Researcher: The target is a WYL domain-containing protein from Clostridia: MKVIAENVEMVAWFDHAGTPRPVRFRHRGTVVRVENIQEIRDERLAGQRIKLYRCQSIINEELKVYELKYELDSCKWYLWKG

The starting nanobody, numbered sequentially along its chain, is: QVQLQESGGGLVQPGGSLRLSCAASGGTEDYIEESWVRQAPGEGREWVSSINIRSGATFYADSVKGRFTIARDNVKNTLYLLMDSLKSDDTAVYYCAKTGGYFGSSKGTHWGQGTQVTVSS

Folding the sequences together gives this model.
Amino acid sequence: MKVIAENVEMVAWFDHAGTPRPVRFRHRGTVVRVENIQEIRDERLAGQRIKLYRCQSIINEELKVYELKYELDSCKWYLWKG
Amino acid sequence: QVQLQESGGGLVQPGGSLRLSCAASGGTEDYIEESWVRQAPGEGREWVSSINIRSGATFYADSVKGRFTIARDNVKNTLYLLMDSLKSDDTAVYYCAKTGGYFGSSKGTHWGQGTQVTVSS
């Protein structure tokens, strides 16, 4: 995957412990549903705590693979890699 | 163009095992991930498992973790799904898929025709 690093609007679900799960985001006018989260990694990037989500969605019969980033301190979401 | 042919499905009792195969022929398209996706009658498609082509990393849906194993034989260009401890809820048509598309890419996905797995006593 190549780095995209695009800040996105995100609908996320937070459980009782405050743990986020991405649900859907907007990319260039199109809503993308996060259908499958294959792996979640907690990391530190440039001193910031982040969560990385390896995702897969079926869009018009095509499997698309991508990675989302959530920055815990800023509460910002990115289409990180794809 | 790549052609995908699944095999290995069948009727099995609960607790039994099956090995699904997905043989690929033709095409030299670059793809990034191979997946198994299943569909029970009257339901949407459910992702089962994936393997990343370059890293070999494997991923599983929670419903199959510990029971199913995805593997690839690069020499035979064949994807496998080893299914153990089968339950009635595993009854479905199983499709293999190969995708060359990252998000936003126009590269396509190739789907197999499916193989039926039926788990019943």

Modeller: All structures and effects on binding here are computed, and none has been tested by experiment.

Researcher: What does T99→S + Y102→S do in the binder's CDR3?

Modeller: It is predicted to be severely damaging. T99 rests against target L63 and hydrogen-bonds to its backbone, while Y102 bonds to the backbone of target M1 and lies against M1 and G82. The edited binder cannot be placed reliably, so lost packing from the smaller side chains is only a possible explanation.

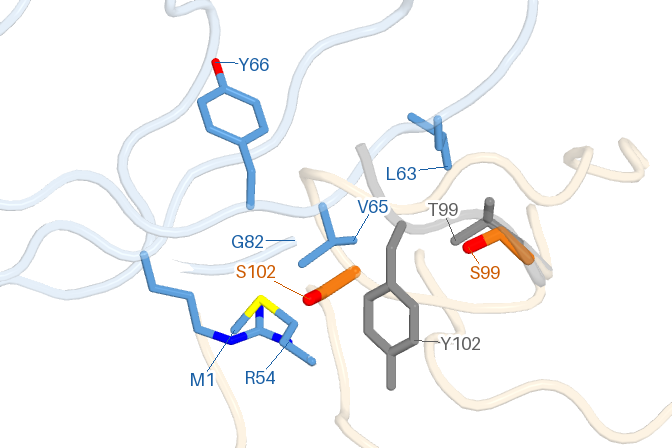
T99→S + Y102→S is overlaid on the earlier pose near target M1, L63 and G82, with old side chains gray, new ones orange and target residues blue. Throughout, dashed lines are the polar contacts of just the one model drawn; only those that persist from model to model count as bonds in the text.

Researcher: And F103→I + G104→S, further along that loop?

Modeller: The modelled interface improves, making this the best design so far. F103 occupies a largely hydrophobic target pocket that includes H27, V32, Y66, L79 and G82. Isoleucine stays there, exchanging target F25 for I59 and K64, and keeps the backbone hydrogen bond with target V65. S104 adds a bond to the backbone of target G82, where glycine has no stable partner, though binder E33 stops touching V65. Either edit could supply the gain.

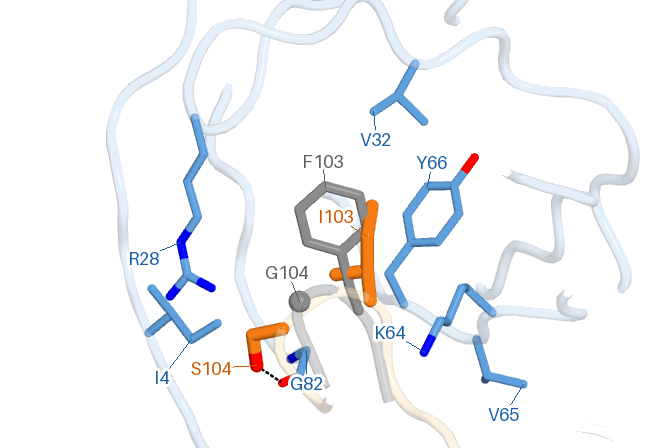
F103→I + G104→S is shown with target V32, K64, V65, Y66 and G82.

Researcher: What about a positive charge in CDR3, with G108→K?

Modeller: It is predicted to be tolerated, with essentially no change. Glycine only grazes target E62, whereas lysine forms a salt bridge with it. The cost of desolvating the charges may cancel their attraction. The best design so far keeps glycine.

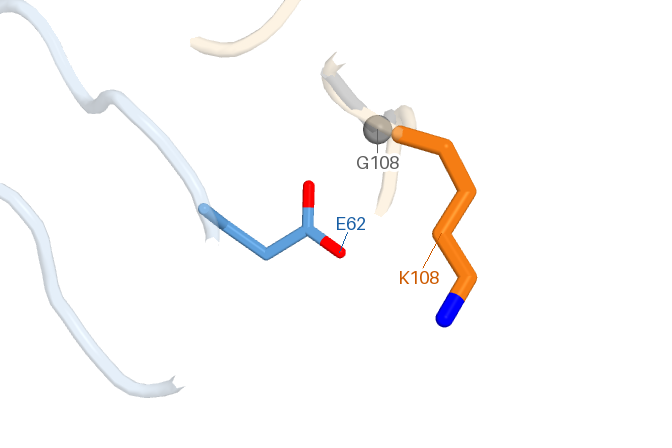
G108→K is shown beside target E62.

Researcher: How does S35→I + T109→Y fare, in CDR1 and CDR3?

Modeller: That design is far less likely to bind, by the model. S35 hydrogen-bonds to target Q56, and T109 both nestles against and bonds to target E62 and L63. Isoleucine has no hydroxyl and tyrosine may be too large for threonine's place, but there is no dependable pose to confirm either explanation.

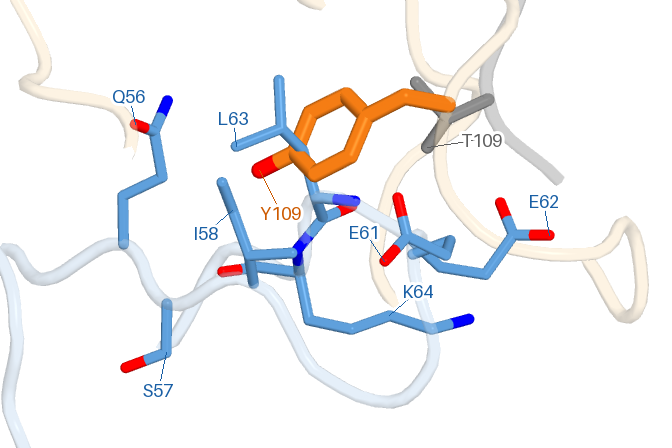
T109→Y is overlaid on the earlier pose near target I58, E62, L63 and K64.

Researcher: What happens with E33→M in CDR1?

Modeller: This is expected to be a stronger binder, and it becomes the best design so far. Glutamate hydrogen-bonds to target Q38 and Q56 and pairs with the charge of R54; methionine simply lies against Q38. Binder S35 loses its bond to Q56, and framework R45 leaves target I58 and E61. In exchange, framework V37 meets target I58 and L63, and W47 meets target E35. Nonpolar packing may suit this patch better than a charge that must shed water.

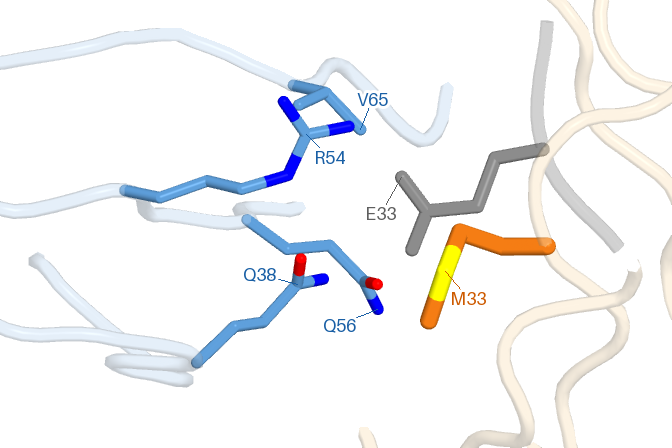
E33→M is shown with target Q38, R54, Q56 and V65.

Researcher: And G101→W, in CDR3?

Modeller: The modelled interface deteriorates sharply. G101 makes a backbone hydrogen bond with target V65. Tryptophan spreads over target M1, R54, V65, Y66, K81 and G82, but that bond shifts to binder G100, and the newly gained V37 and W47 contacts disappear. The bulky ring probably disturbs how the rest of the binder sits.

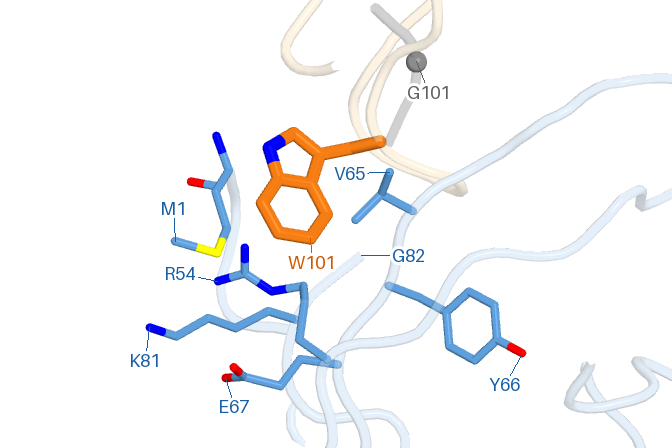
G101→W is shown among target M1, R54, V65, Y66, K81 and G82.

Researcher: What does K107→W do in the same loop?

Modeller: The model makes binding much less likely. K107 uses its backbone to hydrogen-bond to target K64. Tryptophan could in principle do the same, yet no reliable complex emerges, so the contacts leave this result unexplained.

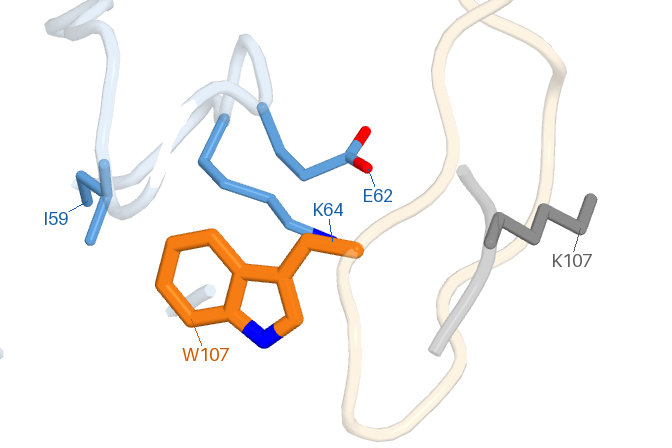
K107→W is overlaid on the earlier pose near target I59, E62 and K64.

Researcher: How about G101→I + S106→W, both in CDR3?

Modeller: A far weaker binder is expected. Beforehand, G101 pairs with the backbone of target V65 and S106 just brushes target K64; afterwards, the binder's placement is uncertain. The added bulk may prevent the loop from taking its bound shape, though neither edit can be singled out.

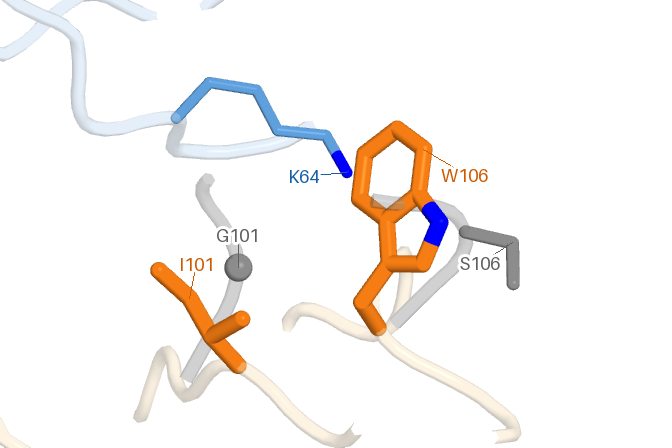
G101→I + S106→W is overlaid on the earlier pose beside target K64.

Researcher: What comes of combining the CDR3 edits T99→S + G108→K?

Modeller: The pair is predicted to be advantageous, and both join the best design so far. Serine keeps threonine's hydrogen bond to the backbone of target L63 but no longer packs against that residue, and neither does binder V37. K108, like glycine, only skims target E62 here. Since G108→K alone is neutral in an earlier design, serine or the combination may be responsible, but the contacts show no clear reason. The result also suggests that Y102→S is the harmful part of T99→S + Y102→S.

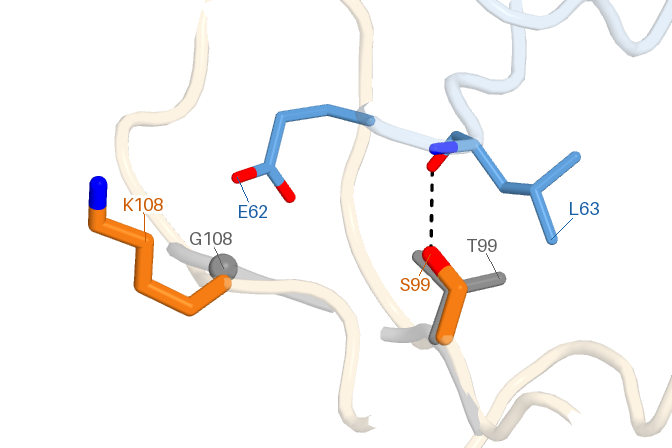
T99→S + G108→K is shown with target E62 and L63.

Researcher: And G101→V in CDR3?

Modeller: This design is less likely to bind, by the model. Valine preserves the backbone bond with target V65, so a lost contact is not the explanation. Taken with the tryptophan and isoleucine designs, this suggests the loop needs glycine's small size or backbone freedom.

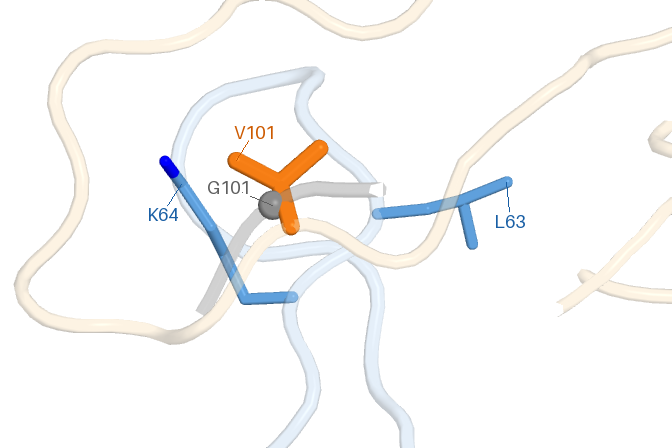
G101→V is shown near target L63 and K64.

Researcher: What is the effect of S99→V + Y102→W in that loop?

Modeller: It is predicted to be highly damaging. Valine touches target L63 and K64 but lacks the hydroxyl that bonds to the L63 backbone. Y102 lies against target M1, V65 and G82, whereas tryptophan reaches the target pocket lined by F25, H27, V32, I59, Y66 and L79, where it may compete with binder I103. Framework W111 also loses its bond to the backbone of target E61. Both edits could contribute.

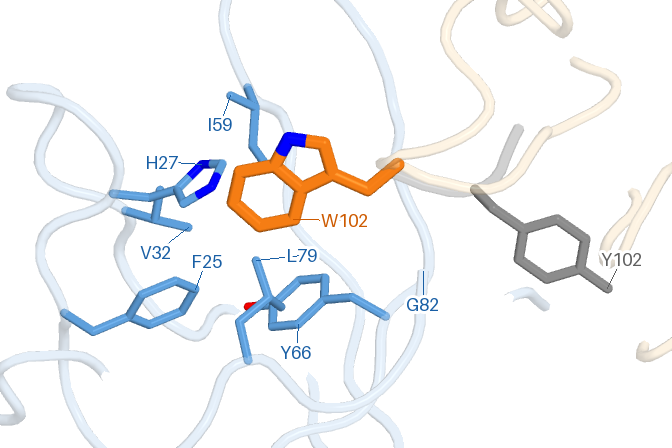
Y102→W is shown with target F25, H27, V32, I59, Y66 and L79.

Researcher: How do acidic residues fare in CDR3, with S104→D + S105→E?

Modeller: The modelled interface deteriorates. Aspartate trades serine's bond to the backbone of target G82 for a hydrogen bond to target H27 and a salt bridge with R28. E105 retains the bond from its backbone to target K64. The G82 bond may be worth more than its replacements, or the added charges may be costly to bring into the interface.

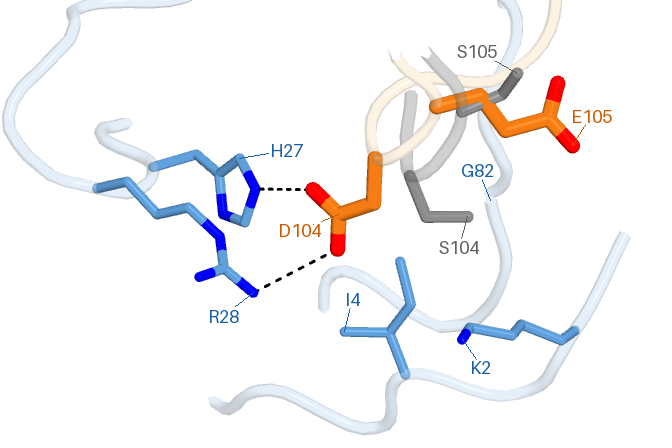
S104→D + S105→E is shown near target K2, H27, R28 and G82.

Researcher: And Y102→W + T109→I, also in CDR3?

Modeller: This is expected to be a much weaker binder. Y102 covers target M1, V65 and G82, and T109 bonds to target E62 and L63, but the edited design has no trustworthy pose. Isoleucine cannot supply threonine's hydroxyl, and tryptophan may fit poorly in tyrosine's place; their effects cannot be separated.

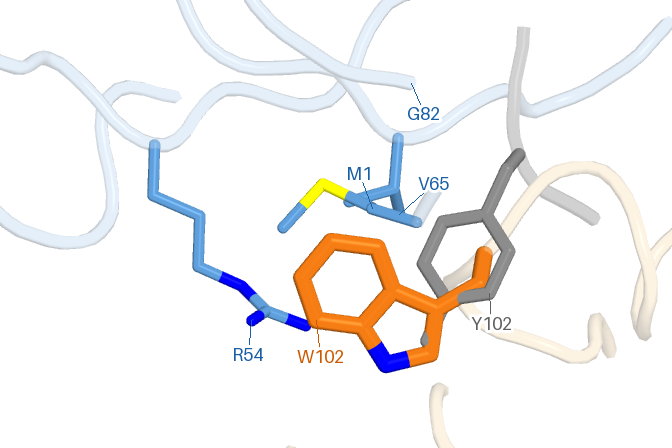
Y102→W is overlaid on the earlier pose near target M1, R54, V65 and G82.

Researcher: What about S50→L + S105→L, in CDR2 and CDR3?

Modeller: Binding becomes far less likely, by the model, and the binder docks differently. S50 hydrogen-bonds to target Q56, and the S105 backbone to target K64. In the new arrangement, L50 sits against target I58 and L63, and L105 against target R33. The leucines may fit the original, more polar sites badly and favor other surfaces.

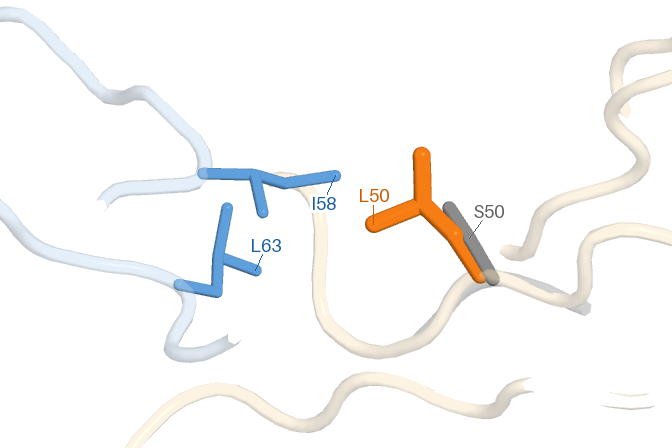
S50→L is shown with target I58 and L63, with the old binder overlaid on the new pose.

Researcher: How does M33→Q + I103→F turn out, in CDR1 and CDR3?

Modeller: It is predicted to be damaging. Glutamine hydrogen-bonds to target Q38 and Q56, where methionine packs. Phenylalanine keeps the pocket and the backbone bond with target V65, gaining target I4 but losing K64, and binder K107 loses its bond to K64 too. This fits a preference for methionine and isoleucine, without isolating either.

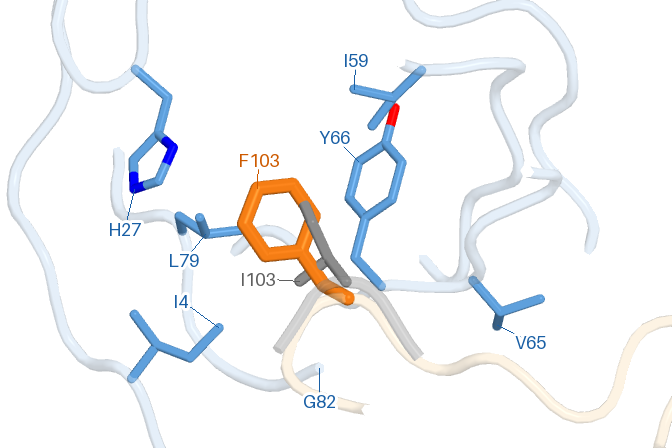
I103→F is shown among target I4, H27, I59, V65, Y66 and L79.

Researcher: And S50→G + S104→D, in CDR2 and CDR3?

Modeller: The modelled interface deteriorates greatly. Glycine gives up the hydrogen bond to target Q56 and gains no lasting contact. Aspartate again leaves the backbone of target G82 for H27 and R28. Losing either serine's bond could account for the decline.

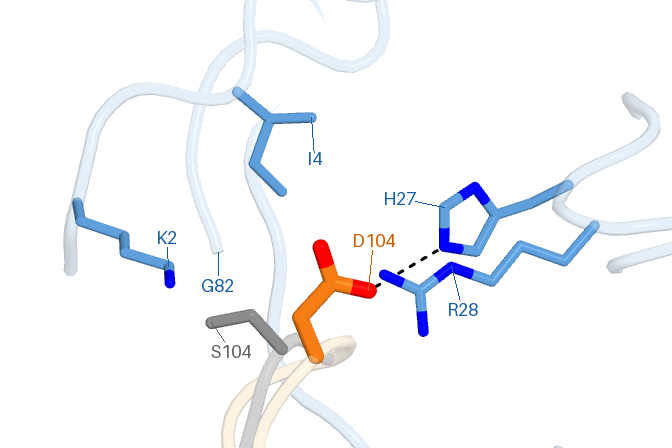
S104→D is shown near target K2, I4, H27, R28 and G82.

Researcher: Which design is best overall?

Modeller: The one carrying E33→M + T99→S + F103→I + G104→S + G108→K. It is expected to be a much stronger binder than the start, and its interface is modelled with confidence: QVQLQESGGGLVQPGGSLRLSCAASGGTEDYIMESWVRQAPGEGREWVSSINIRSGATFYADSVKGRFTIARDNVKNTLYLLMDSLKSDDTAVYYCAKSGGYISSSKKTHWGQGTQVTVSS

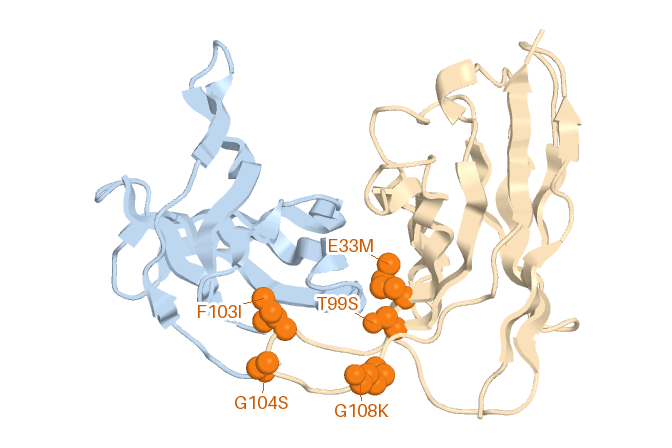
The whole final complex has the target in pale blue and the binder in pale orange, with side chains that differ from the start as orange spheres.

Researcher: What does this target want from a binder?

Modeller: The predictions favor a CDR3 that runs along target E62 to V65, held by backbone hydrogen bonds from binder G101, I103, S105, K107 and T109. In that loop they favor glycine at 101, tyrosine at 102 against target M1, and a hydrophobic residue, apparently isoleucine over phenylalanine, at 103 in the target pocket around H27, Y66 and L79. Small hydroxyl side chains seem to suit binder 50, 99, 104 and 109, bonding to target Q56, L63, G82 and E62 respectively, though that evidence comes from paired edits. Methionine is preferred to glutamate at binder 33, while V37, W47, F59 and W111 supply the surrounding packing.

The predictions argue against enlarging binder 101, placing tryptophan at 107 and, less certainly, replacing Y102, adding acids at 104 and 105, or removing those hydroxyls. Extra bulk or a new salt bridge does not by itself improve the modelled interface.